The starting design is a nanobody, and it sits across the helices of its target, a four helix bundle protein from the FCB group. All three of its CDR loops take part, with help from the framework. Everything here, structures and outcomes alike, is computed; no assay stands behind any of it. Residue numbers simply count along each chain as shown.

Target sequence: MFAYRKLLVYQKALQWLLDVYRLCRTFPDYERFALTSQIRRAAVSVTSNIAEGMSRSSDREVVHFLEISYGSLMEVQSQLEVAQLLNYISKDSLDDVDPKTEEIAKMLSGLKKSKMR

Starting design: QVQLVETGGGLVQAGGSLRLSCAASGRTSDIDFIAWFRQAPGTEREFVALILSSGSPYYADSVKGRFVISRDNDKNMAYLQMNSLKSEDTAIYYCGAKDRFSFRRSGNNGILNYWGQGTQVTVSS

The two are predicted to dock like this:
């Protein structure tokens, strides 16, 4: 049984990850090893740190990995905003993804709080 | 909270140079990127340049090759070196910063969380 797969936040983060990868496809080729790679690495870190945190036995370790995931989520949000300022993605594309990012952030914060008692 | 203060504006002849500074204070560890915008009379505020916390710079097409943005994270400073200035560069220049932990709201261009007061740059022909 993979307990983290049943978490709603993990499921939403996977769908969000696919959206982020799709948005990066519109970036110019000269960003391949710069902004594109940075966004994709941070986006994967969101999901991988949720999964790793949920595999830990101590609540302190769980909280640690959830905090890393949250930071990576904020990094992706910021990098997509940079992409919009540079006209790599449209304002509408950013508006479509922003609510998904915020929902995951709220779910991570709630899960973290539940482990801190 | 983060406060931003721009300095270095002034009057300069076309072809000349100016260096703008943006001093950040307060909770500066939460700043992700710093950006410069400008606004000429009768126009909307337009993007000029930004610099990530990593030091990676990005520029609007209109200033590429003439402007250089840099950042000193230890001093909480960002700089905009403006070379080969043209009359079209005349504007109020604003420094802005993105908070790593804030969410953007739809509506107005709310990407940046903090703004300075602006500094006037006037390029005479």
């Amino acid at each position: 049984m993979f307990a983290y797969r049943k978490l709603l936040v993990y499921q939403k983060a996977l769908q969000w990850l696919l959206d982020v990868y799709r948005l990066c496809r519109t970036f110019p080729d000269y960003e391949r090893f710069a902004l594109t790679s940075q966004i994709r690495r941070a986006a994967v870190s969101v999901t991988s740190n949720i999964a790793e945190g949920m595999s830990r036995s101590s609540d302190r370790e769980v909280v640690h990995f959830l905090e890393i995931s949250y930071g990576s989520l904020m990094e992706v949000q910021s990098q997509l905003e940079v992409a919009q300022l540079l006209n790599y993605i449209s304002k509408d594309s950013l508006d479509d993804v922003d609510p998904k990012t915020e929902e995951i952030a709220k779910m991570l914060s709630g899960l973290k709080k539940s482990k801190m008692r | 909270q983060v406060q931003l203060v721009e300095t270095g504006g002034g009057l300069v002849q076309a072809g000349g140079s100016l260096r703008l500074s943006c001093a950040a204070s307060g909770r500066t560890s939460d700043i992700d990127f710093i950006a410069w915008f400008r606004q000429a009379p009768g126009t909307e505020r337009e993007f000029v340049a930004l610099i990530l916390s990593s030091g990676s710079p990005y520029y609007a097409d209109s200033v590429k090759g003439r402007f250089v943005i840099s950042r000193d994270n230890d001093k909480n400073m960002a700089y905009l070196q403006m070379n080969s200035l043209k009359s079209e560069d005349t504007a109020i220049y604003y420094c802005g910063a993105k908070d790593r932990f804030s969410f953007r709201r739809s509506g107005n261009n709310g990407i940046l969380n903090y703004w300075g007061q602006g500094t006037q740059v006037t390029v005479s022909s």

In the modelled complex, an apolar strip of the target (Val82, Leu85, Leu86) lies under the binder's Phe33 in CDR1, Phe47 in the framework, and Leu50 and Tyr58 in CDR2. Asp32 hydrogen-bonds to the target's Ser78. In CDR3, Lys98 forms a salt bridge with Glu81, Ile111 covers Glu81 and Leu85, and Phe103 rests against Met74, Glu102 and Ala105. Arg104 reaches Glu81 and Leu94 and forms salt bridges with Asp95 and Asp98. This design is the first parent sequence.

Trial 1 makes one swap in CDR2, tyrosine 58 to valine. The variant is far less likely to bind, by the model, and the parent sequence stays. Tyr58 lies against the target's Leu86; with valine the prediction no longer settles on a binding pose. Valine is smaller and has no aromatic ring, so it probably covers too little of the leucine.

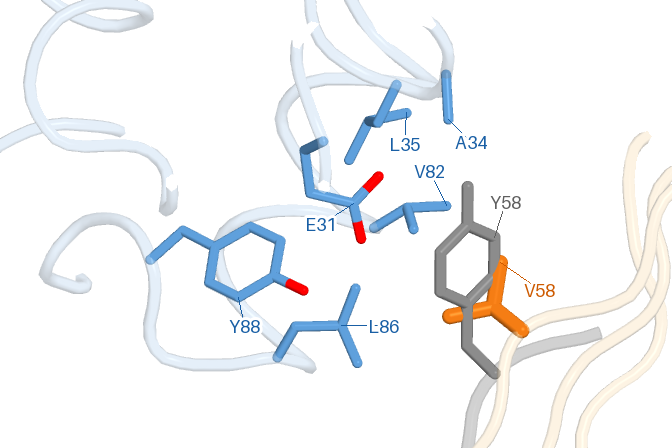
Tyrosine 58 to valine, with the old side chain in gray, the new one in orange, and the target's Leu35, Val82 and Leu86 among the residues in blue. Throughout, dashed lines are the polar contacts of just the one model drawn; the text goes by what most predictions agree on, which may be fewer bonds.

Trial 2 makes two swaps in CDR3, arginine 104 to histidine and isoleucine 111 to glycine. Predicted affinity is about unchanged, and the parent sequence stays. His104 loses the salt bridges and only grazes Gln77 and Glu81, while Gly111 keeps a faint touch on Glu81. Phe103 trades Ala105 for Gln77, and the framework's Phe37 and Phe47 now reach Leu85. That added apolar contact may offset the losses.

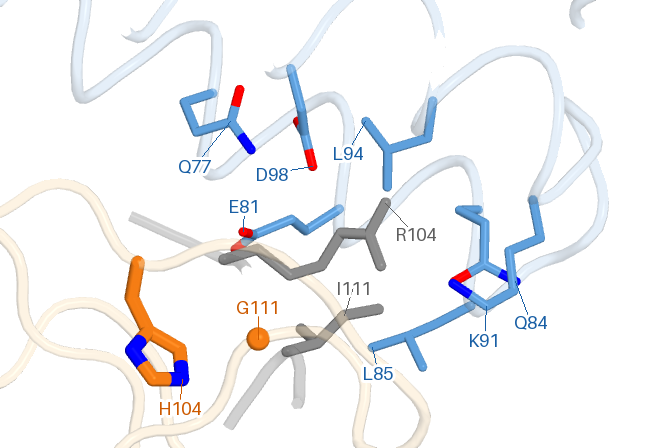
Arginine 104 to histidine and isoleucine 111 to glycine, near the target's Glu81, Leu85, Leu94 and Asp98.

Trial 3 pairs leucine 50 to tyrosine in CDR2 with serine 102 to leucine in CDR3. The modelled interaction gets much weaker, and the parent sequence stays. Leu50 rests on Val82 and Leu85, whereas Ser102 has no steady target contact; the variant has no reliable pose to compare. The larger, more polar tyrosine may not fit where leucine does, but the pair leaves the blame unassigned.

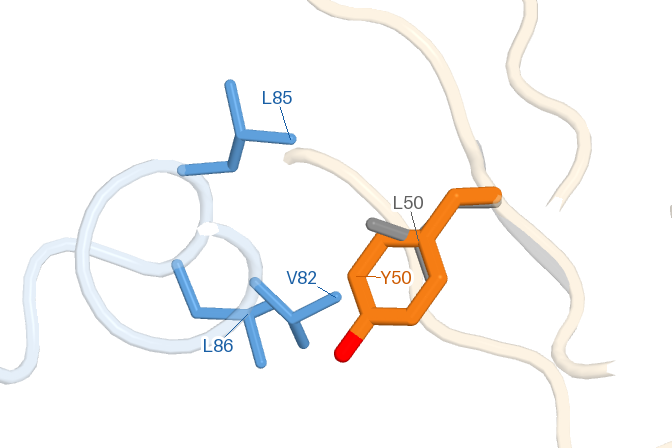
Leucine 50 to tyrosine, near the target's Val82, Leu85 and Leu86.

Trial 4 combines phenylalanine 33 to tryptophan, leucine 50 to lysine, serine 102 to glutamate and glycine 107 to phenylalanine. The variant is far less likely to bind, by the model, so the parent sequence stays. Phe33 and Leu50 both cover Val82 and Leu85, Gly107 just meets Lys91, and Ser102 touches nothing steadily. Again no dependable pose emerges. A charged lysine on an apolar patch is a plausible cause, though four swaps together cannot prove it.

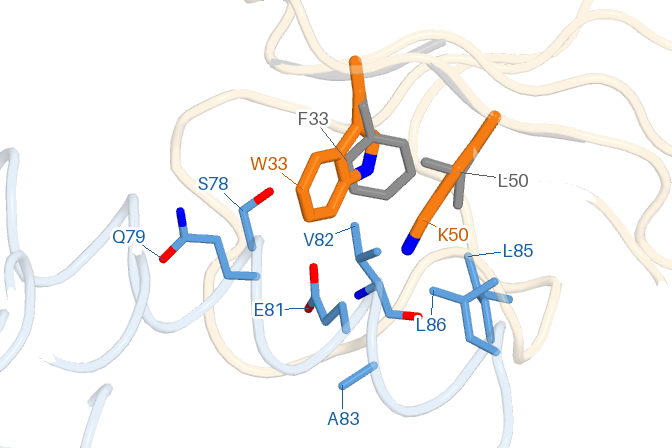
Phenylalanine 33 to tryptophan and leucine 50 to lysine, laid onto the earlier design's pose, near the target's Val82, Leu85 and Leu86.

Trial 5 swaps tyrosine 59 to serine in CDR2 and phenylalanine 101 to tyrosine in CDR3. Predicted affinity is higher, and both swaps carry forward into a new parent sequence. Ser59 keeps the light touch on Leu86 that Tyr59 had, and Tyr101 loses faint contacts with Tyr70 and Met74. Elsewhere, Phe37 and Phe47 gain Leu85, and Phe103 gains Gln77. Those gains may help, but trial 2 shows the same ones without a better outcome, so the contacts explain this only in part.

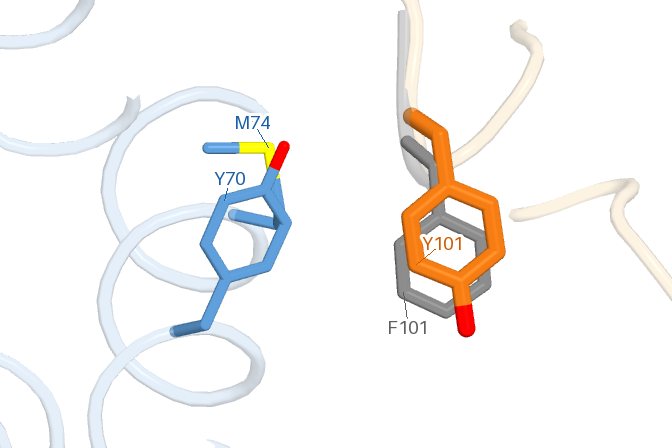
Phenylalanine 101 to tyrosine, near the target's Tyr70 and Met74.

Trial 6 takes leucine 52 to phenylalanine in CDR2 and serine 106 to lysine in CDR3. By the model, binding is about as likely as before, and the parent sequence stays. Phe52 lies firmly on Val82, which Leu52 only brushes, while Lys106 meets Asp95 as lightly as the serine did. Leu50 loses Leu85, so the larger ring's gain is perhaps cancelled nearby.

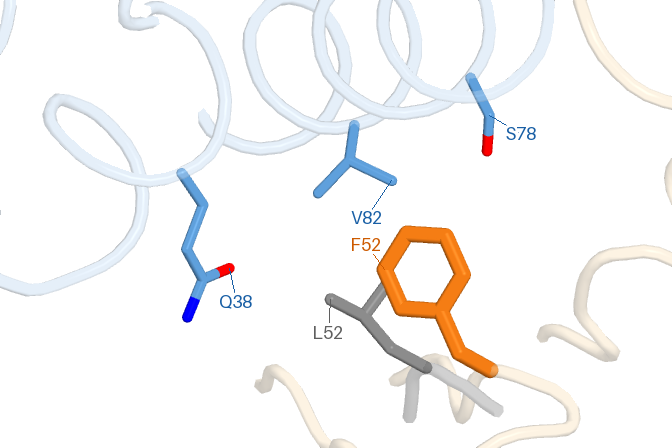
Leucine 52 to phenylalanine, near the target's Gln38, Ser78 and Val82.

Trial 7 swaps phenylalanine 103 to tyrosine and asparagine 108 to glutamate, both in CDR3. The modelled interaction is essentially as strong as before, and the parent sequence stays. Tyr103 still covers Met74, Glu102 and Ala105 but gives up Gln77 and Thr101. Glu108 loses a faint touch on Lys91, and the hydrogen bond from Ser102's backbone to Gln77 goes too. Keeping an aromatic ring at 103 probably preserves most of what matters there.

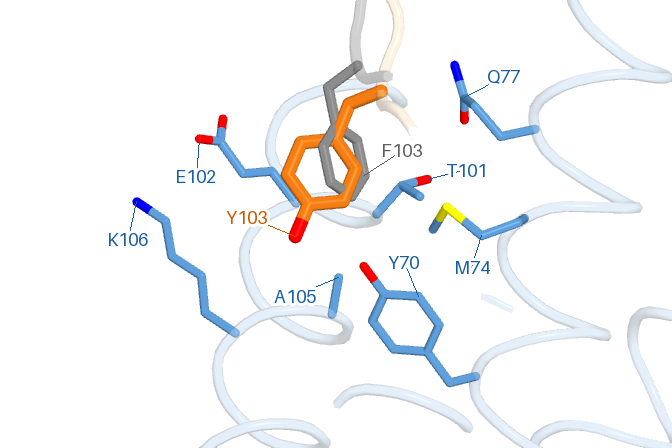
Phenylalanine 103 to tyrosine, near the target's Met74, Gln77, Glu102 and Ala105.

Trial 8 brings together aspartate 32 to glutamate, serine 59 to threonine, phenylalanine 103 to valine and glycine 107 to lysine. The variant is less likely to bind, by the model, and the parent sequence stays. Glu32 touches Ser78 without the hydrogen bond, Thr59 still grazes Leu86, and Lys107 loses the glycine's light contacts with Lys91 and Asp95. Val103 keeps only Met74 and Glu102. Arg104 gains a salt bridge with Glu102 but nears the target's positive Lys106, and Ser102's backbone bond is lost. The small valine likely covers too little, though the other swaps may share the cost.

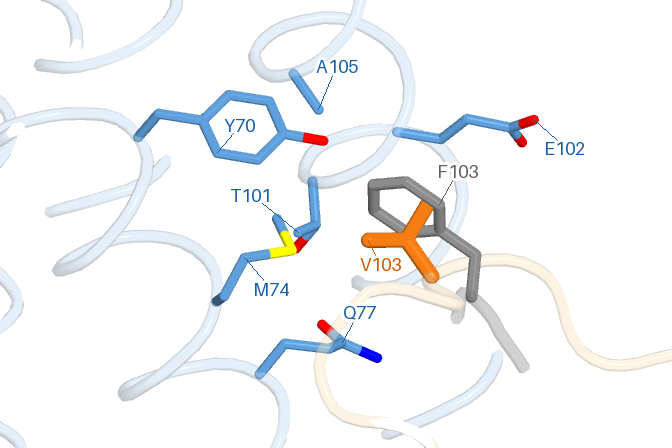
Phenylalanine 103 to valine, near the target's Met74, Gln77, Glu102 and Ala105.

Trial 9 joins phenylalanine 33 to tyrosine, leucine 52 to phenylalanine, lysine 98 to arginine and serine 106 to lysine. The modelled interaction gets stronger, and all four swaps enter the parent sequence. Tyr33 gives up Leu85 but stays on Val82 and hydrogen-bonds to Glu81. Phe52 covers Val82, Arg98 keeps the salt bridge with Glu81, and Lys106 lies against the oppositely charged Asp95. Tyr58 gains Leu35, while Phe47, Leu50 and Phe103 each lose a contact. Since the swaps at 52 and 106 change little as a pair in trial 6, the gain probably needs Tyr33, Arg98 or both.

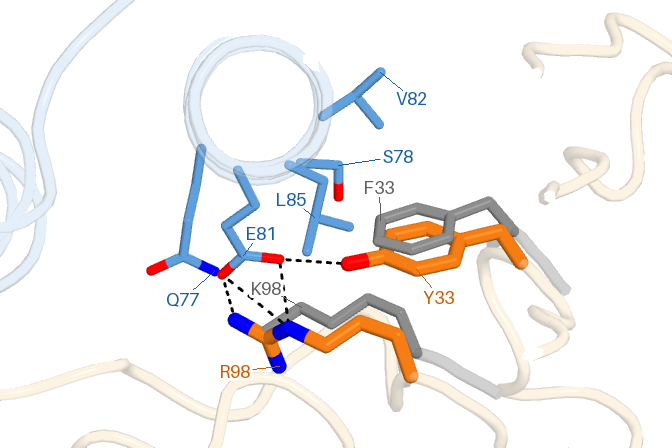
Phenylalanine 33 to tyrosine and lysine 98 to arginine, near the target's Glu81, Val82 and Leu85.

Trial 10 swaps serine 59 to aspartate and tyrosine 101 to valine. Predicted affinity is lower, and the parent sequence stays. Asp59 brushes Leu86 just as Ser59 does, and Val101 loses only faint touches on Tyr70 and Met74. The contacts hardly account for the result; a negative charge beside a leucine is one possible reason.

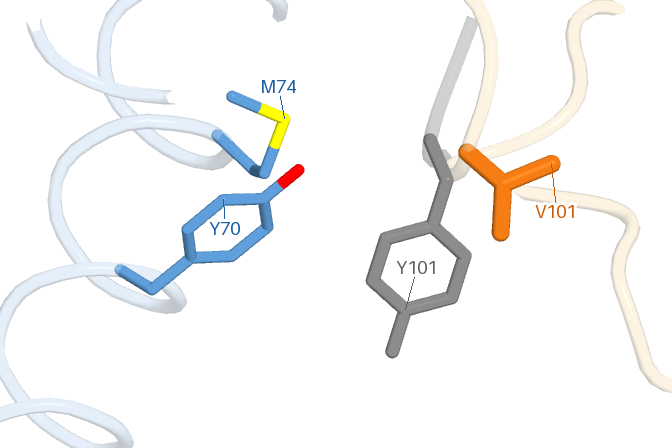
Tyrosine 101 to valine, near the target's Tyr70 and Met74.

Trial 11 swaps phenylalanine 103 to methionine and asparagine 109 to serine in CDR3. By the model, the variant is less likely to bind, and the parent sequence stays. Met103 holds Met74 and Glu102 and gains Thr101, but loses Ala105; Ser109 loses a light touch on Lys91. Arg98 gains a hydrogen bond to Gln77, while Tyr33's bond to Glu81, Tyr58's contact with Leu35 and Ser102's backbone bond all disappear. Losing the aromatic ring at 103 may be part of the cause.

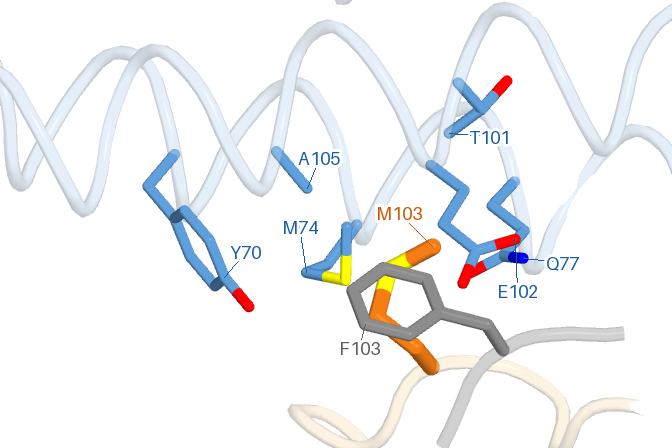
Phenylalanine 103 to methionine, near the target's Met74, Thr101, Glu102 and Ala105.

Trial 12 combines phenylalanine 52 to leucine, serine 59 to glycine, arginine 104 to glycine and arginine 105 to asparagine. The modelled interaction gets much weaker, and the parent sequence stays. Arg104's salt bridges with Asp95 and Asp98 and Arg105's with Glu102 are reduced to faint touches. Leu52 merely brushes Val82, Gly59 still grazes Leu86, and Lys106 loses Asp95. Removing two positive charges from an acidic stretch is the likeliest reason, but the swaps are not separated.

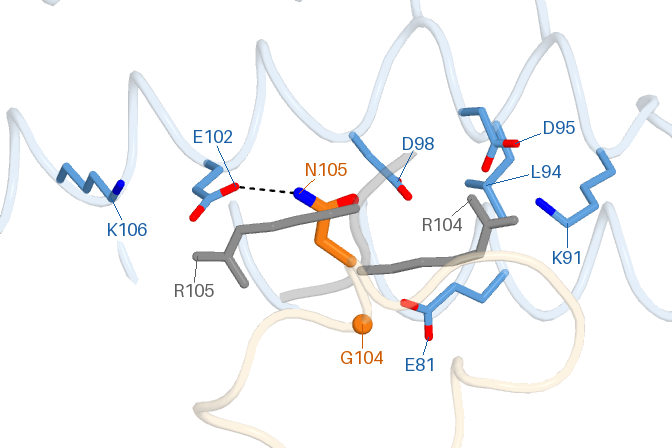
Arginine 104 to glycine and arginine 105 to asparagine, near the target's Asp95, Asp98 and Glu102.

Trial 13 is a lone swap in CDR1, aspartate 32 to tyrosine. Predicted affinity is lower, and the parent sequence stays. The hydrogen bond to Ser78 gives way to contact with Glu75 and Ser78, and Ser102's backbone bond to Gln77 is lost. A bulky ring seems a poor match for this small, polar spot.

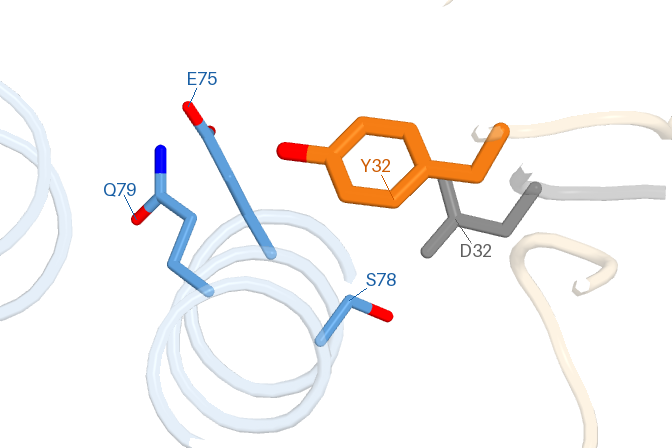
Aspartate 32 to tyrosine, near the target's Glu75 and Ser78.

Trial 14 takes phenylalanine 52 to leucine, tyrosine 101 to phenylalanine, lysine 106 to serine and glycine 107 to serine. The variant is far less likely to bind, by the model, and the parent sequence stays. Leu52 only skims Val82, Phe101 loses its faint contacts, Ser106 just touches Lys91 and Asp95, and position 107 has no steady contact either way. Losing both the ring at 52 and the positive charge at 106 may hurt, yet the size of the drop exceeds what these contacts explain.

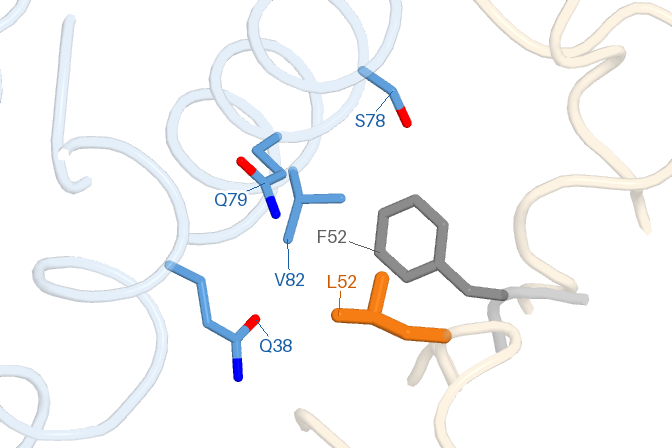
Phenylalanine 52 to leucine, near the target's Ser78 and Val82.

Trial 15 swaps serine 102 to tyrosine and arginine 105 to histidine. The modelled interaction gets weaker, and the parent sequence stays. Tyr102 loses the backbone hydrogen bond to Gln77. His105 loses the salt bridge with Glu102, though it also leaves the neighborhood of the target's Lys106, and Arg98 gains Ser78. Histidine is usually less charged than arginine, so it is probably a weaker partner for glutamate.

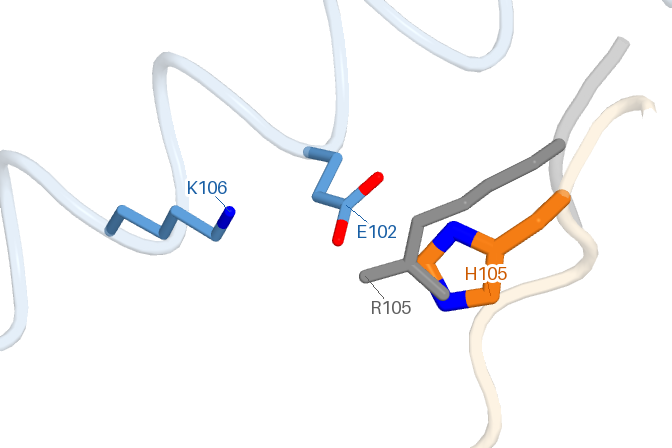
Arginine 105 to histidine, near the target's Glu102 and Lys106.

Trial 16 changes one residue, aspartate 32 to asparagine. Predicted affinity is higher, and the swap joins the parent sequence. Asn32 only grazes Ser78, without the hydrogen bond, and Tyr58 loses Leu86, so the contacts do not explain the gain. Shedding a negative charge near Glu75 and Glu81 may help, at a size closer to aspartate's than tyrosine's.

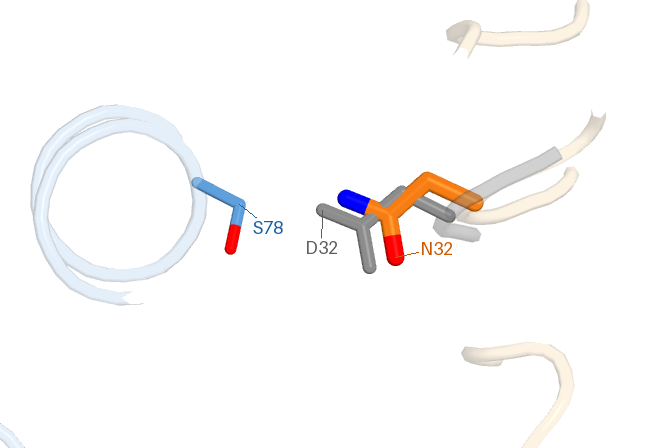
Aspartate 32 to asparagine, near the target's Ser78.

The parent sequence after trial 16 is the best design overall, and by the model it is far more likely to bind than the starting design. It carries seven swaps: asparagine 32, tyrosine 33, phenylalanine 52, serine 59, arginine 98, tyrosine 101 and lysine 106.

Best design: QVQLVETGGGLVQAGGSLRLSCAASGRTSDINYIAWFRQAPGTEREFVALIFSSGSPYSADSVKGRFVISRDNDKNMAYLQMNSLKSEDTAIYYCGARDRYSFRRKGNNGILNYWGQGTQVTVSS

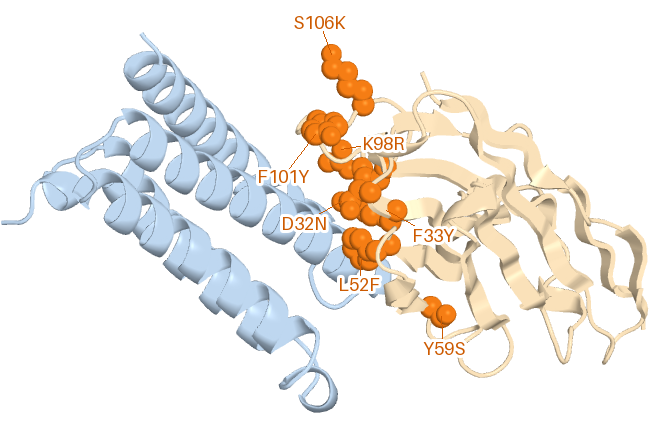
The whole complex, with the target in pale blue, the binder in pale orange, and the side chains that differ from the start as orange spheres.

For this target, the predictions favor an apolar and aromatic surface over Leu35, Val82 and Leu85, edged with positive charge. Tyr58 is the clearest anchor, since valine alone there is very costly. Leucine is the best residue tried at 50; tyrosine and lysine both appear in failed predictions, though never alone. Position 103 favors an aromatic ring: tyrosine is tolerated, while valine and methionine come with weaker predictions. At 33, tyrosine can join Val82 to Glu81, and at 98 either lysine or arginine pairs with Glu81. Phenylalanine at 52 covers Val82 well, but its benefit seems to depend on its surroundings. Positive side chains at 104 to 106 suit Asp95, Asp98 and Glu102, with some doubt, because histidine at 104 costs little in trial 2. Position 32 favors small and uncharged over bulky. What to avoid, on these predictions, is a shrunken side chain at 58 or 103, a charge set against the leucines, and the loss of several positive CDR3 residues at once.